# Nanobody mutations against an eL8/eL30/eS12/Gadd45 domain protein

The surface this nanobody covers is a patchwork of helices, strands and loops, where hydrophobic side chains lie among charged ones. It belongs to a ribosomal protein eL8/eL30/eS12/Gadd45 domain-containing protein from Eubacteriales. Every structure and binding outcome here is computed, and none is measured.

Target sequence: MNEKERLLSFLGIARRAQKLSMGADAAQEAMQKGKTKLLLLASDLSERSERSARAAAQAASTPVLPAGVTMDEIAFSVGKRTGILAVNDSGFAGKLRAMLEEAAPAGMTEEVDSIDD

Starting nanobody: QVQLQESGGGLVQAGGSLRLSCAASGRTSMIFAMGWFRQAPGKEREFVAAIRWSSSSTKYVDSVKGRFTISRDNSKNTVYLEMNSLKPEDTAVYYCGATISGFTIGTSPEKYDYWGQGTQVTVSS

Predicted complex (target, then binder):
């Protein structure tokens, strides 16, 4: 299973656990209520929708990451075509962040340069 | 939607140094990673180095480790490749790539969604 398939499968798990708010309105409501731990944006989200979603996340102090997957790929995984997913659980958010922010451990770390040094 | 422009290529003696730049413009907020690839005549485009935008994680092909350093300046949407101890086998057209559709630093060209036009690096013996 490649990295994209792992991410999408995990989003499906998070949806079934009822830990996702899917779409702009649901995500904004969850962020305003302080439930959201991570906001994910589809790679093909419109620029206008992206700006609006990032503004809402900033107002709620919610971290935002590009998900690296399209709205169609999201639809296949979570059952709704959307470019905006609010992750409302710290455990799921932590694992998604690890998948999205860190290089693949085994294949990537052998060639990591210490740019932080 | 994303435009990439390489610069900094040229002719250099073996053992010399060059610094390549790749400036991204357009809708750069969804960039997941940027990287450098190179293509010598008659060969396929091969991975050189890449950097993840959010975590600064890097990856290098073994043949350049210790000699090349990739870095980024997010305020300028620019990635750099500092090339030291250059060898004739480093001679190639160097291409900058960006991906918005991956989750990890990819080493295959098909993982990258946008490409620059390339900059020639020639290392003479």

Numbering runs sequentially along each chain, without an antibody numbering scheme. Mutations are always in the nanobody, and each variant is built on and compared with the running best, initially the starting design.

## G102→R

Where does G102→R stand relative to the running best?

Prediction: Behind it. The CDR3 glycine only grazes target G68, and with arginine the model cannot place the nanobody reliably. A long, charged side chain may not fit so near the target's backbone. Glycine stays.

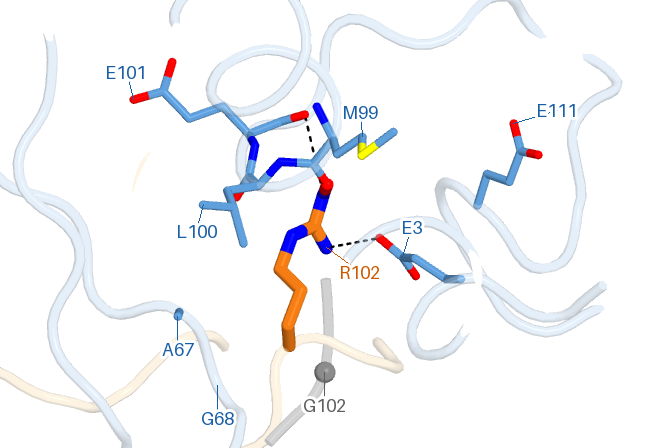
G102→R near target A67, G68 and L100, with the old side chain gray, the new one orange and target residues blue, as in every close-up. Dashes in these pictures mark polar contacts in a single prediction; the text goes by what most predictions agree on, which may be fewer bonds.

## S54→F and S56→E

If we make S54→F and S56→E, do we lose affinity?

Prediction: No, we gain it. In CDR2, S54 hardly reaches target E101, whereas phenylalanine rests against target L65, P66 and E101, and the pose shifts. Position 56 has no lasting contact before or after. Covering a hydrophobic strand with a ring is a plausible benefit, though the mutations are not tested separately. Both are carried forward.

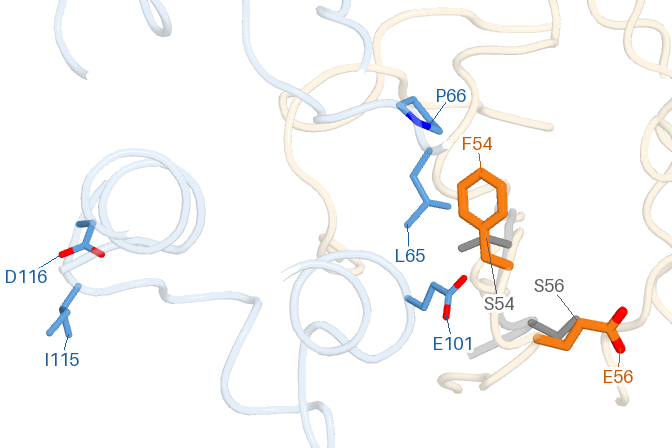
S54→F and S56→E with target L65, P66 and E101.

## F32→M

Is binding to the target worse or better with F32→M?

Prediction: Better. The CDR1 phenylalanine lies against target P66, A67, G68 and L100, while methionine touches just P66 and G68. The lost contacts do not explain the gain, but a slim, flexible chain may settle here more easily than a rigid ring. M32 joins the running best.

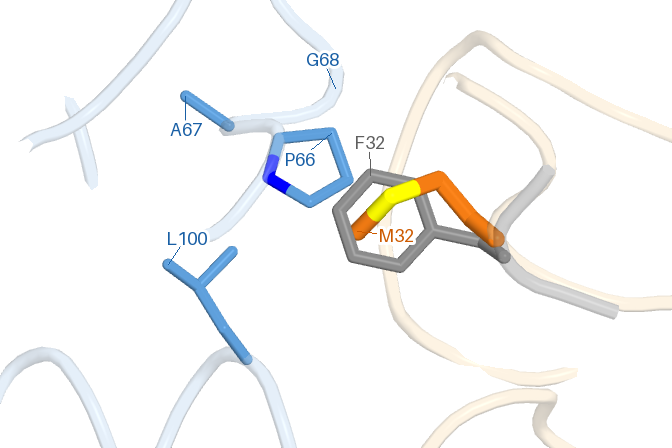
F32→M with target P66, A67, G68 and L100.

## M30→Y

How does M30→Y compare with the running best?

Prediction: Far behind. M30 in CDR1 nestles among target L41, E50 and P66, and the tyrosine variant has no dependable pose. This spot probably suits a pliable hydrophobic chain better than a broad ring with a polar tip. Methionine stays.

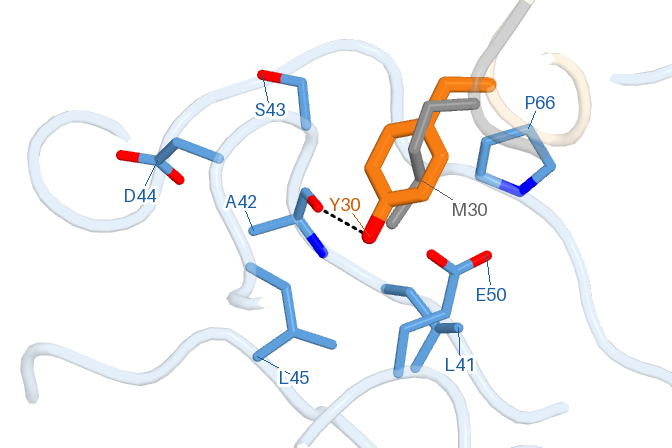
M30→Y with target L41, E50 and P66.

## S29→E and F103→L

Do S29→E and F103→L cost us affinity?

Prediction: Yes, it falls sharply. S29 in CDR1 hydrogen-bonds to target E50, and F103 in CDR3 covers target E3, K4, L7, M99 and L100. Glutamate could bring like charges together and leucine is smaller than the ring, but the variant's placement is uncertain and neither can be singled out. The pair is dropped.

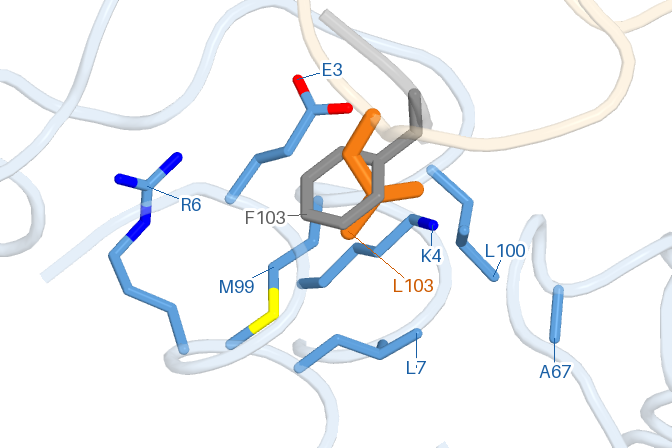
F103→L near target L7, M99 and L100, with the variant laid onto the earlier design's pose.

## S55→P and S101→W

Is binding worse or better with S55→P and S101→W?

Prediction: Much worse. Binder S55 touches target E101 and hydrogen-bonds to its backbone, while binder S101 hydrogen-bonds to target K4. No convincing pose emerges for the variant. Proline's backbone constraint or tryptophan's bulk could be responsible, and neither is kept.

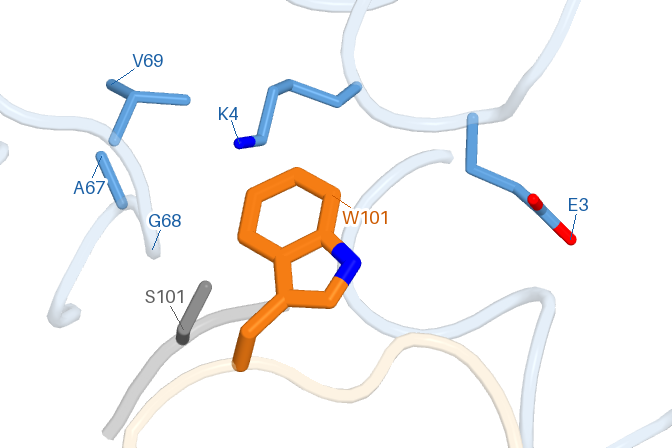
S101→W near target E3, K4 and G68.

## S29→V and R52→K

Where do S29→V and R52→K leave the design?

Prediction: Far behind the running best, with no trustworthy pose. Valine lacks the hydroxyl that S29 offers target E50. R52 in CDR2 leans on target E101 and hydrogen-bonds to the backbone of M99 and L100; lysine keeps the charge but lacks arginine's spread of donors. Either change could matter, and both are discarded.

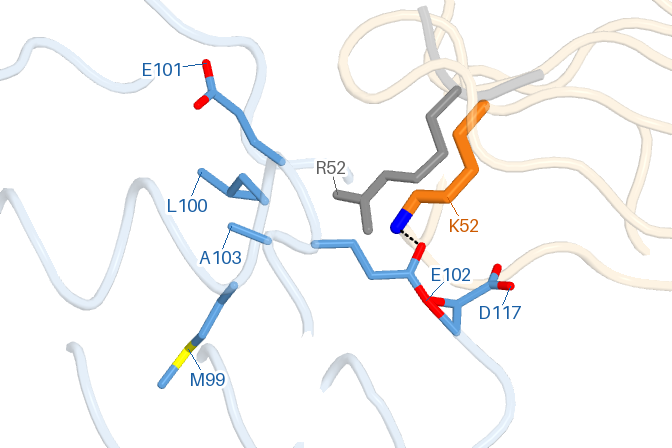
R52→K with target M99, L100 and E101.

## F54→Y and T107→Y

If we make F54→Y and T107→Y, do we lose affinity?

Prediction: Yes, it falls. Y54 keeps the phenylalanine's contacts with target L65 and P66 and also reaches E101. Binder position 107 has no persistent contact as either residue. The pose shifts and binder F103 loses target M99, which may contribute, but the contacts give no clear cause. The running best is unchanged.

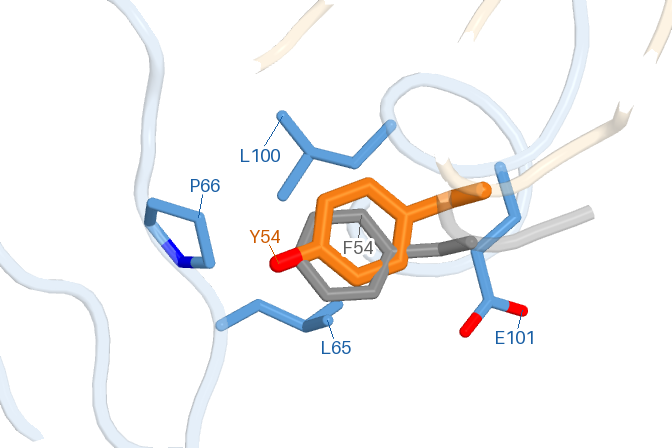
F54→Y with target L65, P66 and E101.

## S29→G and F103→Y

Is binding worse or better with S29→G and F103→Y?

Prediction: Much worse. G29 gives up the serine's hydrogen bond to target E50, though its backbone bonds to target R54. Y103 adds hydrogen bonds to target E3 and still touches L7, M99 and L100, but loses K4. New hydrogen bonds need not pay off, since polar groups must shed water to form them. The cause stays unresolved, and neither mutation is kept.

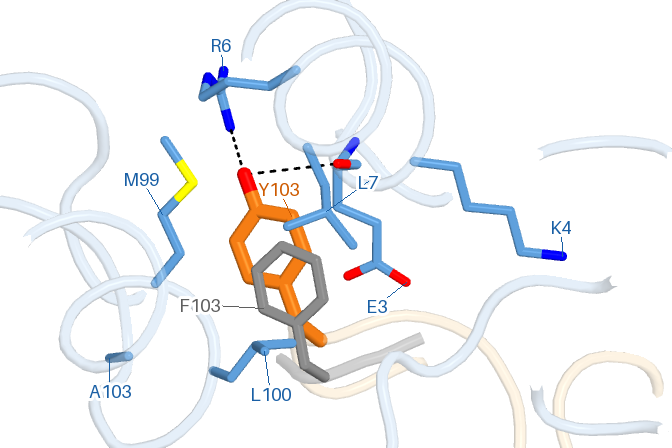
F103→Y with target E3, K4, L7, M99 and L100.

## S29→Y and S108→W

How does the variant with S29→Y and S108→W rank?

Prediction: Far behind the running best. A large ring replaces the serine bonded to target E50, and another replaces binder S108, which has no regular target contact. Crowding or a reshaped CDR3 is conceivable, but the pose is too uncertain to say. Both serines stay.

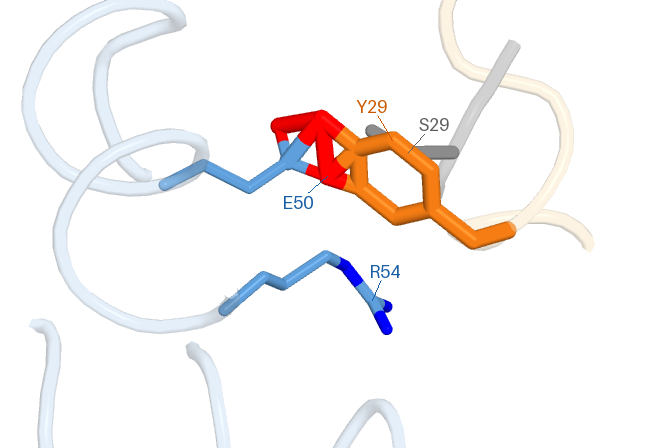
S29→Y with target E50 and R54.

## M32→F and F54→S

Do we give up affinity with M32→F and F54→S?

Prediction: Yes, a great deal. F32 adds target L100 to its contacts with P66 and G68, while S54 leaves target L65 and P66 and touches only E101. The pose shifts, and binder F103 trades target M99 for V69. This double reversal keeps E56, suggesting that E56 alone does not account for the earlier gains. M32 and F54 stay.

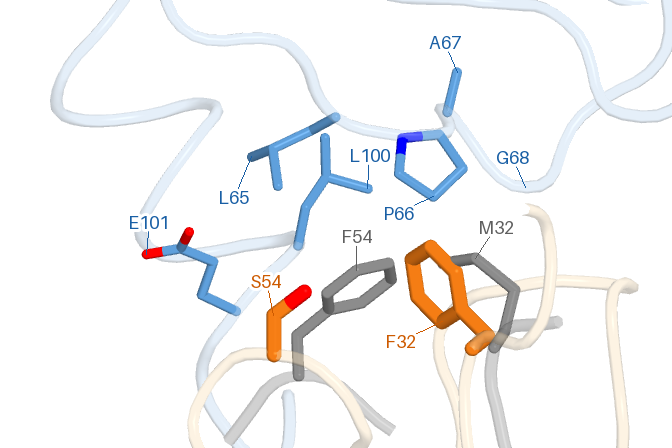
M32→F and F54→S with target L65, P66, G68, L100 and E101.

## R27→N and T104→K

Is binding worse or better with R27→N and T104→K?

Prediction: Much worse, and the pose is in doubt. R27 in CDR1 forms a salt bridge with target E50, lies along E47 and hydrogen-bonds to the backbone of L45 and S46. Asparagine has neither its reach nor its charge. Binder T104 touches and hydrogen-bonds to target E3; lysine might pair with that acid but would also be near target K4. The effects cannot be separated, and both mutations are dropped.

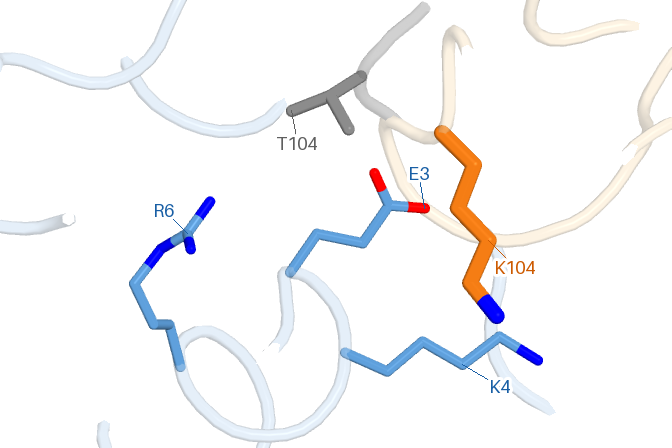
T104→K near target E3, K4 and R6, with the variant laid onto the earlier design's pose.

## R27→V and T107→R

Where does the variant with R27→V and T107→R stand?

Prediction: Far behind the running best, without a reliable pose. Valine's side chain cannot supply R27's salt bridge to target E50 or its hydrogen bonds to L45 and S46. Binder T107 has no steady contact to lose, so position 27 is the likelier cause, though it is not isolated. Neither change is kept.

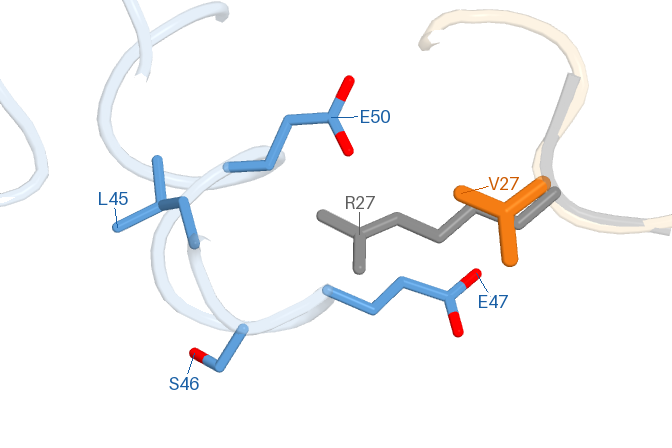
R27→V near target L45, S46, E47 and E50, with the variant laid onto the earlier design's pose.

## S55→G and F103→L

If we make S55→G and F103→L, do we lose affinity?

Prediction: No, we gain it. G55 drops the serine's hydrogen bond and only brushes target E101. L103 loses target K4 but keeps E3, L7, M99 and L100, and binder M32 picks up target A67. Glycine may relax CDR2, or leucine may fit the hydrophobic patch more neatly. Since F103→L also appears in the much poorer variant with S29→E, its company seems to matter. Both mutations are carried forward.

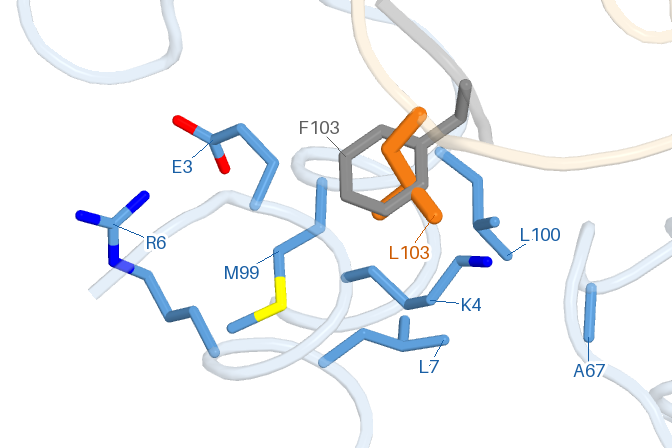
F103→L with target E3, K4, L7, M99 and L100.

## R27→D and F54→M

Is binding worse or better with R27→D and F54→M?

Prediction: Much worse, with no credible pose. Aspartate puts a negative charge where R27 meets target E47 and E50, and methionine replaces the ring lying on target L65, P66 and E101. Repulsion is a reasonable suspect, although poorer packing may contribute. R27 and F54 stay.

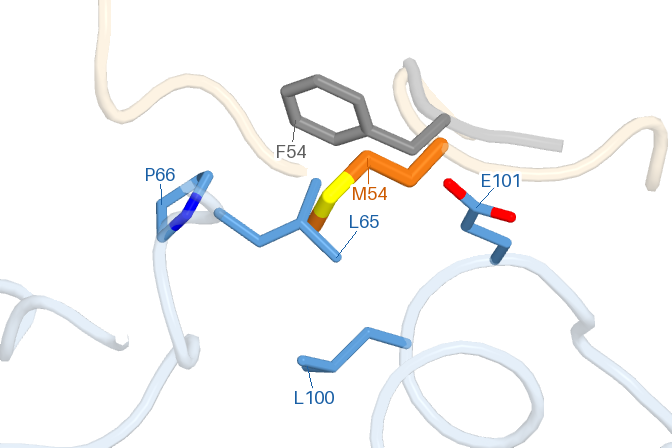
F54→M near target L65, P66 and E101, with the variant laid onto the earlier design's pose.

## S29→E and I100→R

Where do S29→E and I100→R put us relative to the running best?

Prediction: About level. E29 exchanges the serine's hydrogen bond for a like-charge encounter with target E50, but gains packing, a salt bridge and a backbone hydrogen bond with target R54. Binder I100 skims target S43 and G68, whereas arginine hydrogen-bonds to the S43 backbone. Binder M30 gains target S43, while M32 loses A67 and L103 loses M99. Gains and losses may cancel, so glutamate at 29 can be tolerated in this setting. The running best stays.

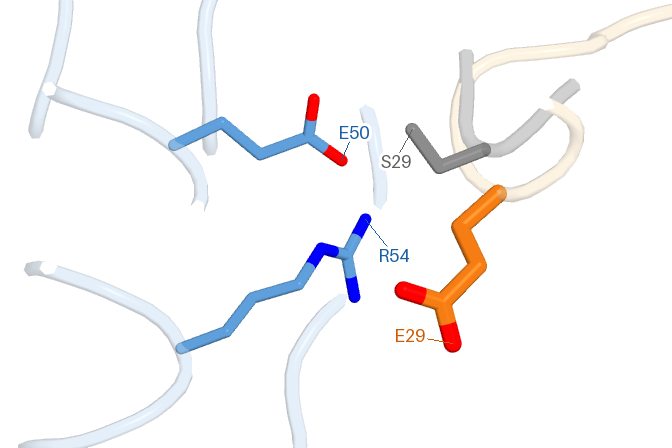
S29→E with target E50 and R54.

## I100→R and L103→F

Do I100→R and L103→F cost us affinity?

Prediction: Yes, it falls. R100 again bonds to the backbone of target S43. F103 keeps target E3 and L7, but exchanges M99 and L100 for K4, G68 and V69. Binder R52 gains a salt bridge to target E3, T104 swaps packing on E3 for a backbone hydrogen bond, and M32 loses target A67. Leaving the hydrophobic M99 and L100 may outweigh the new polar contacts, though neither mutation is isolated. Both are dropped.

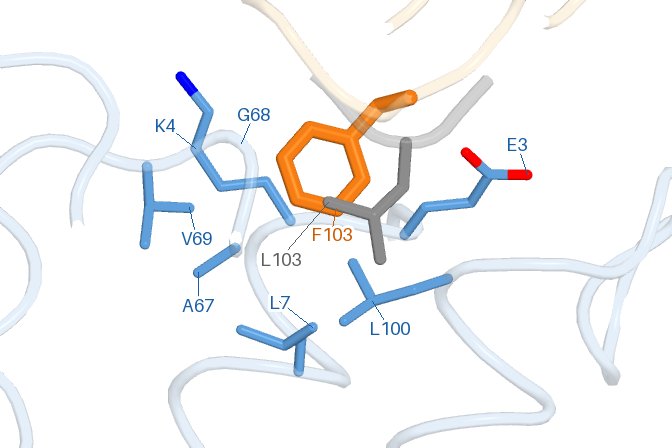
L103→F with target E3, K4, L7, G68, V69 and L100.

## The final design

The best design overall carries F32→M, S54→F, S55→G, S56→E and F103→L. It is predicted to bind far better than the start, with a confidently modelled interface.

Final nanobody: QVQLQESGGGLVQAGGSLRLSCAASGRTSMIMAMGWFRQAPGKEREFVAAIRWFGESTKYVDSVKGRFTISRDNSKNTVYLEMNSLKPEDTAVYYCGATISGLTIGTSPEKYDYWGQGTQVTVSS

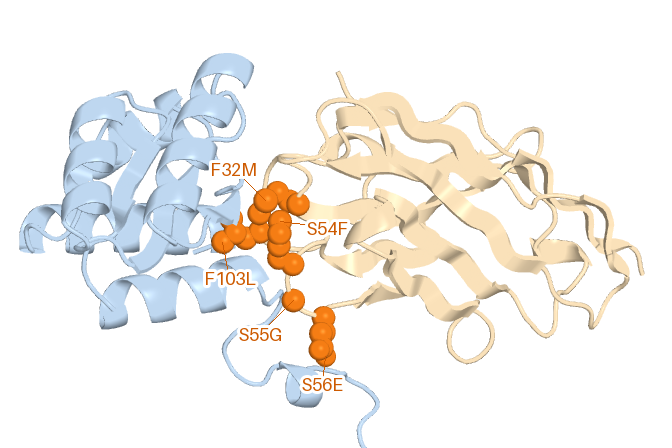
The whole final complex, with the target pale blue, the nanobody pale orange and side chains that differ from the start as orange spheres.

## What this target wants

At target E47 and E50, the predictions favor a long, positive hydrogen-bond donor, binder R27. Every variant replacing it fares far worse, although each carries a second mutation. Beside it they favor the small, polar S29, with glutamate tolerated in one combination.

Across target L41 and L65 through G68, they favor flexible methionines at binder positions 30 and 32 and a phenylalanine at 54. Binder R52 donates a hydrogen bond to the backbone of target L100, and G102 pairs backbone to backbone with target G68. Leucine at binder 103, paired with glycine at 55, covers target L7, M99 and L100, while binder T104 rests on target E3.

The predictions argue against tyrosine at 30, phenylalanine at 32, arginine at 102 and, less directly, removing the positive charge at 27. They favor side chains that fit their patch, and extra contacts alone are no assurance of stronger predicted binding.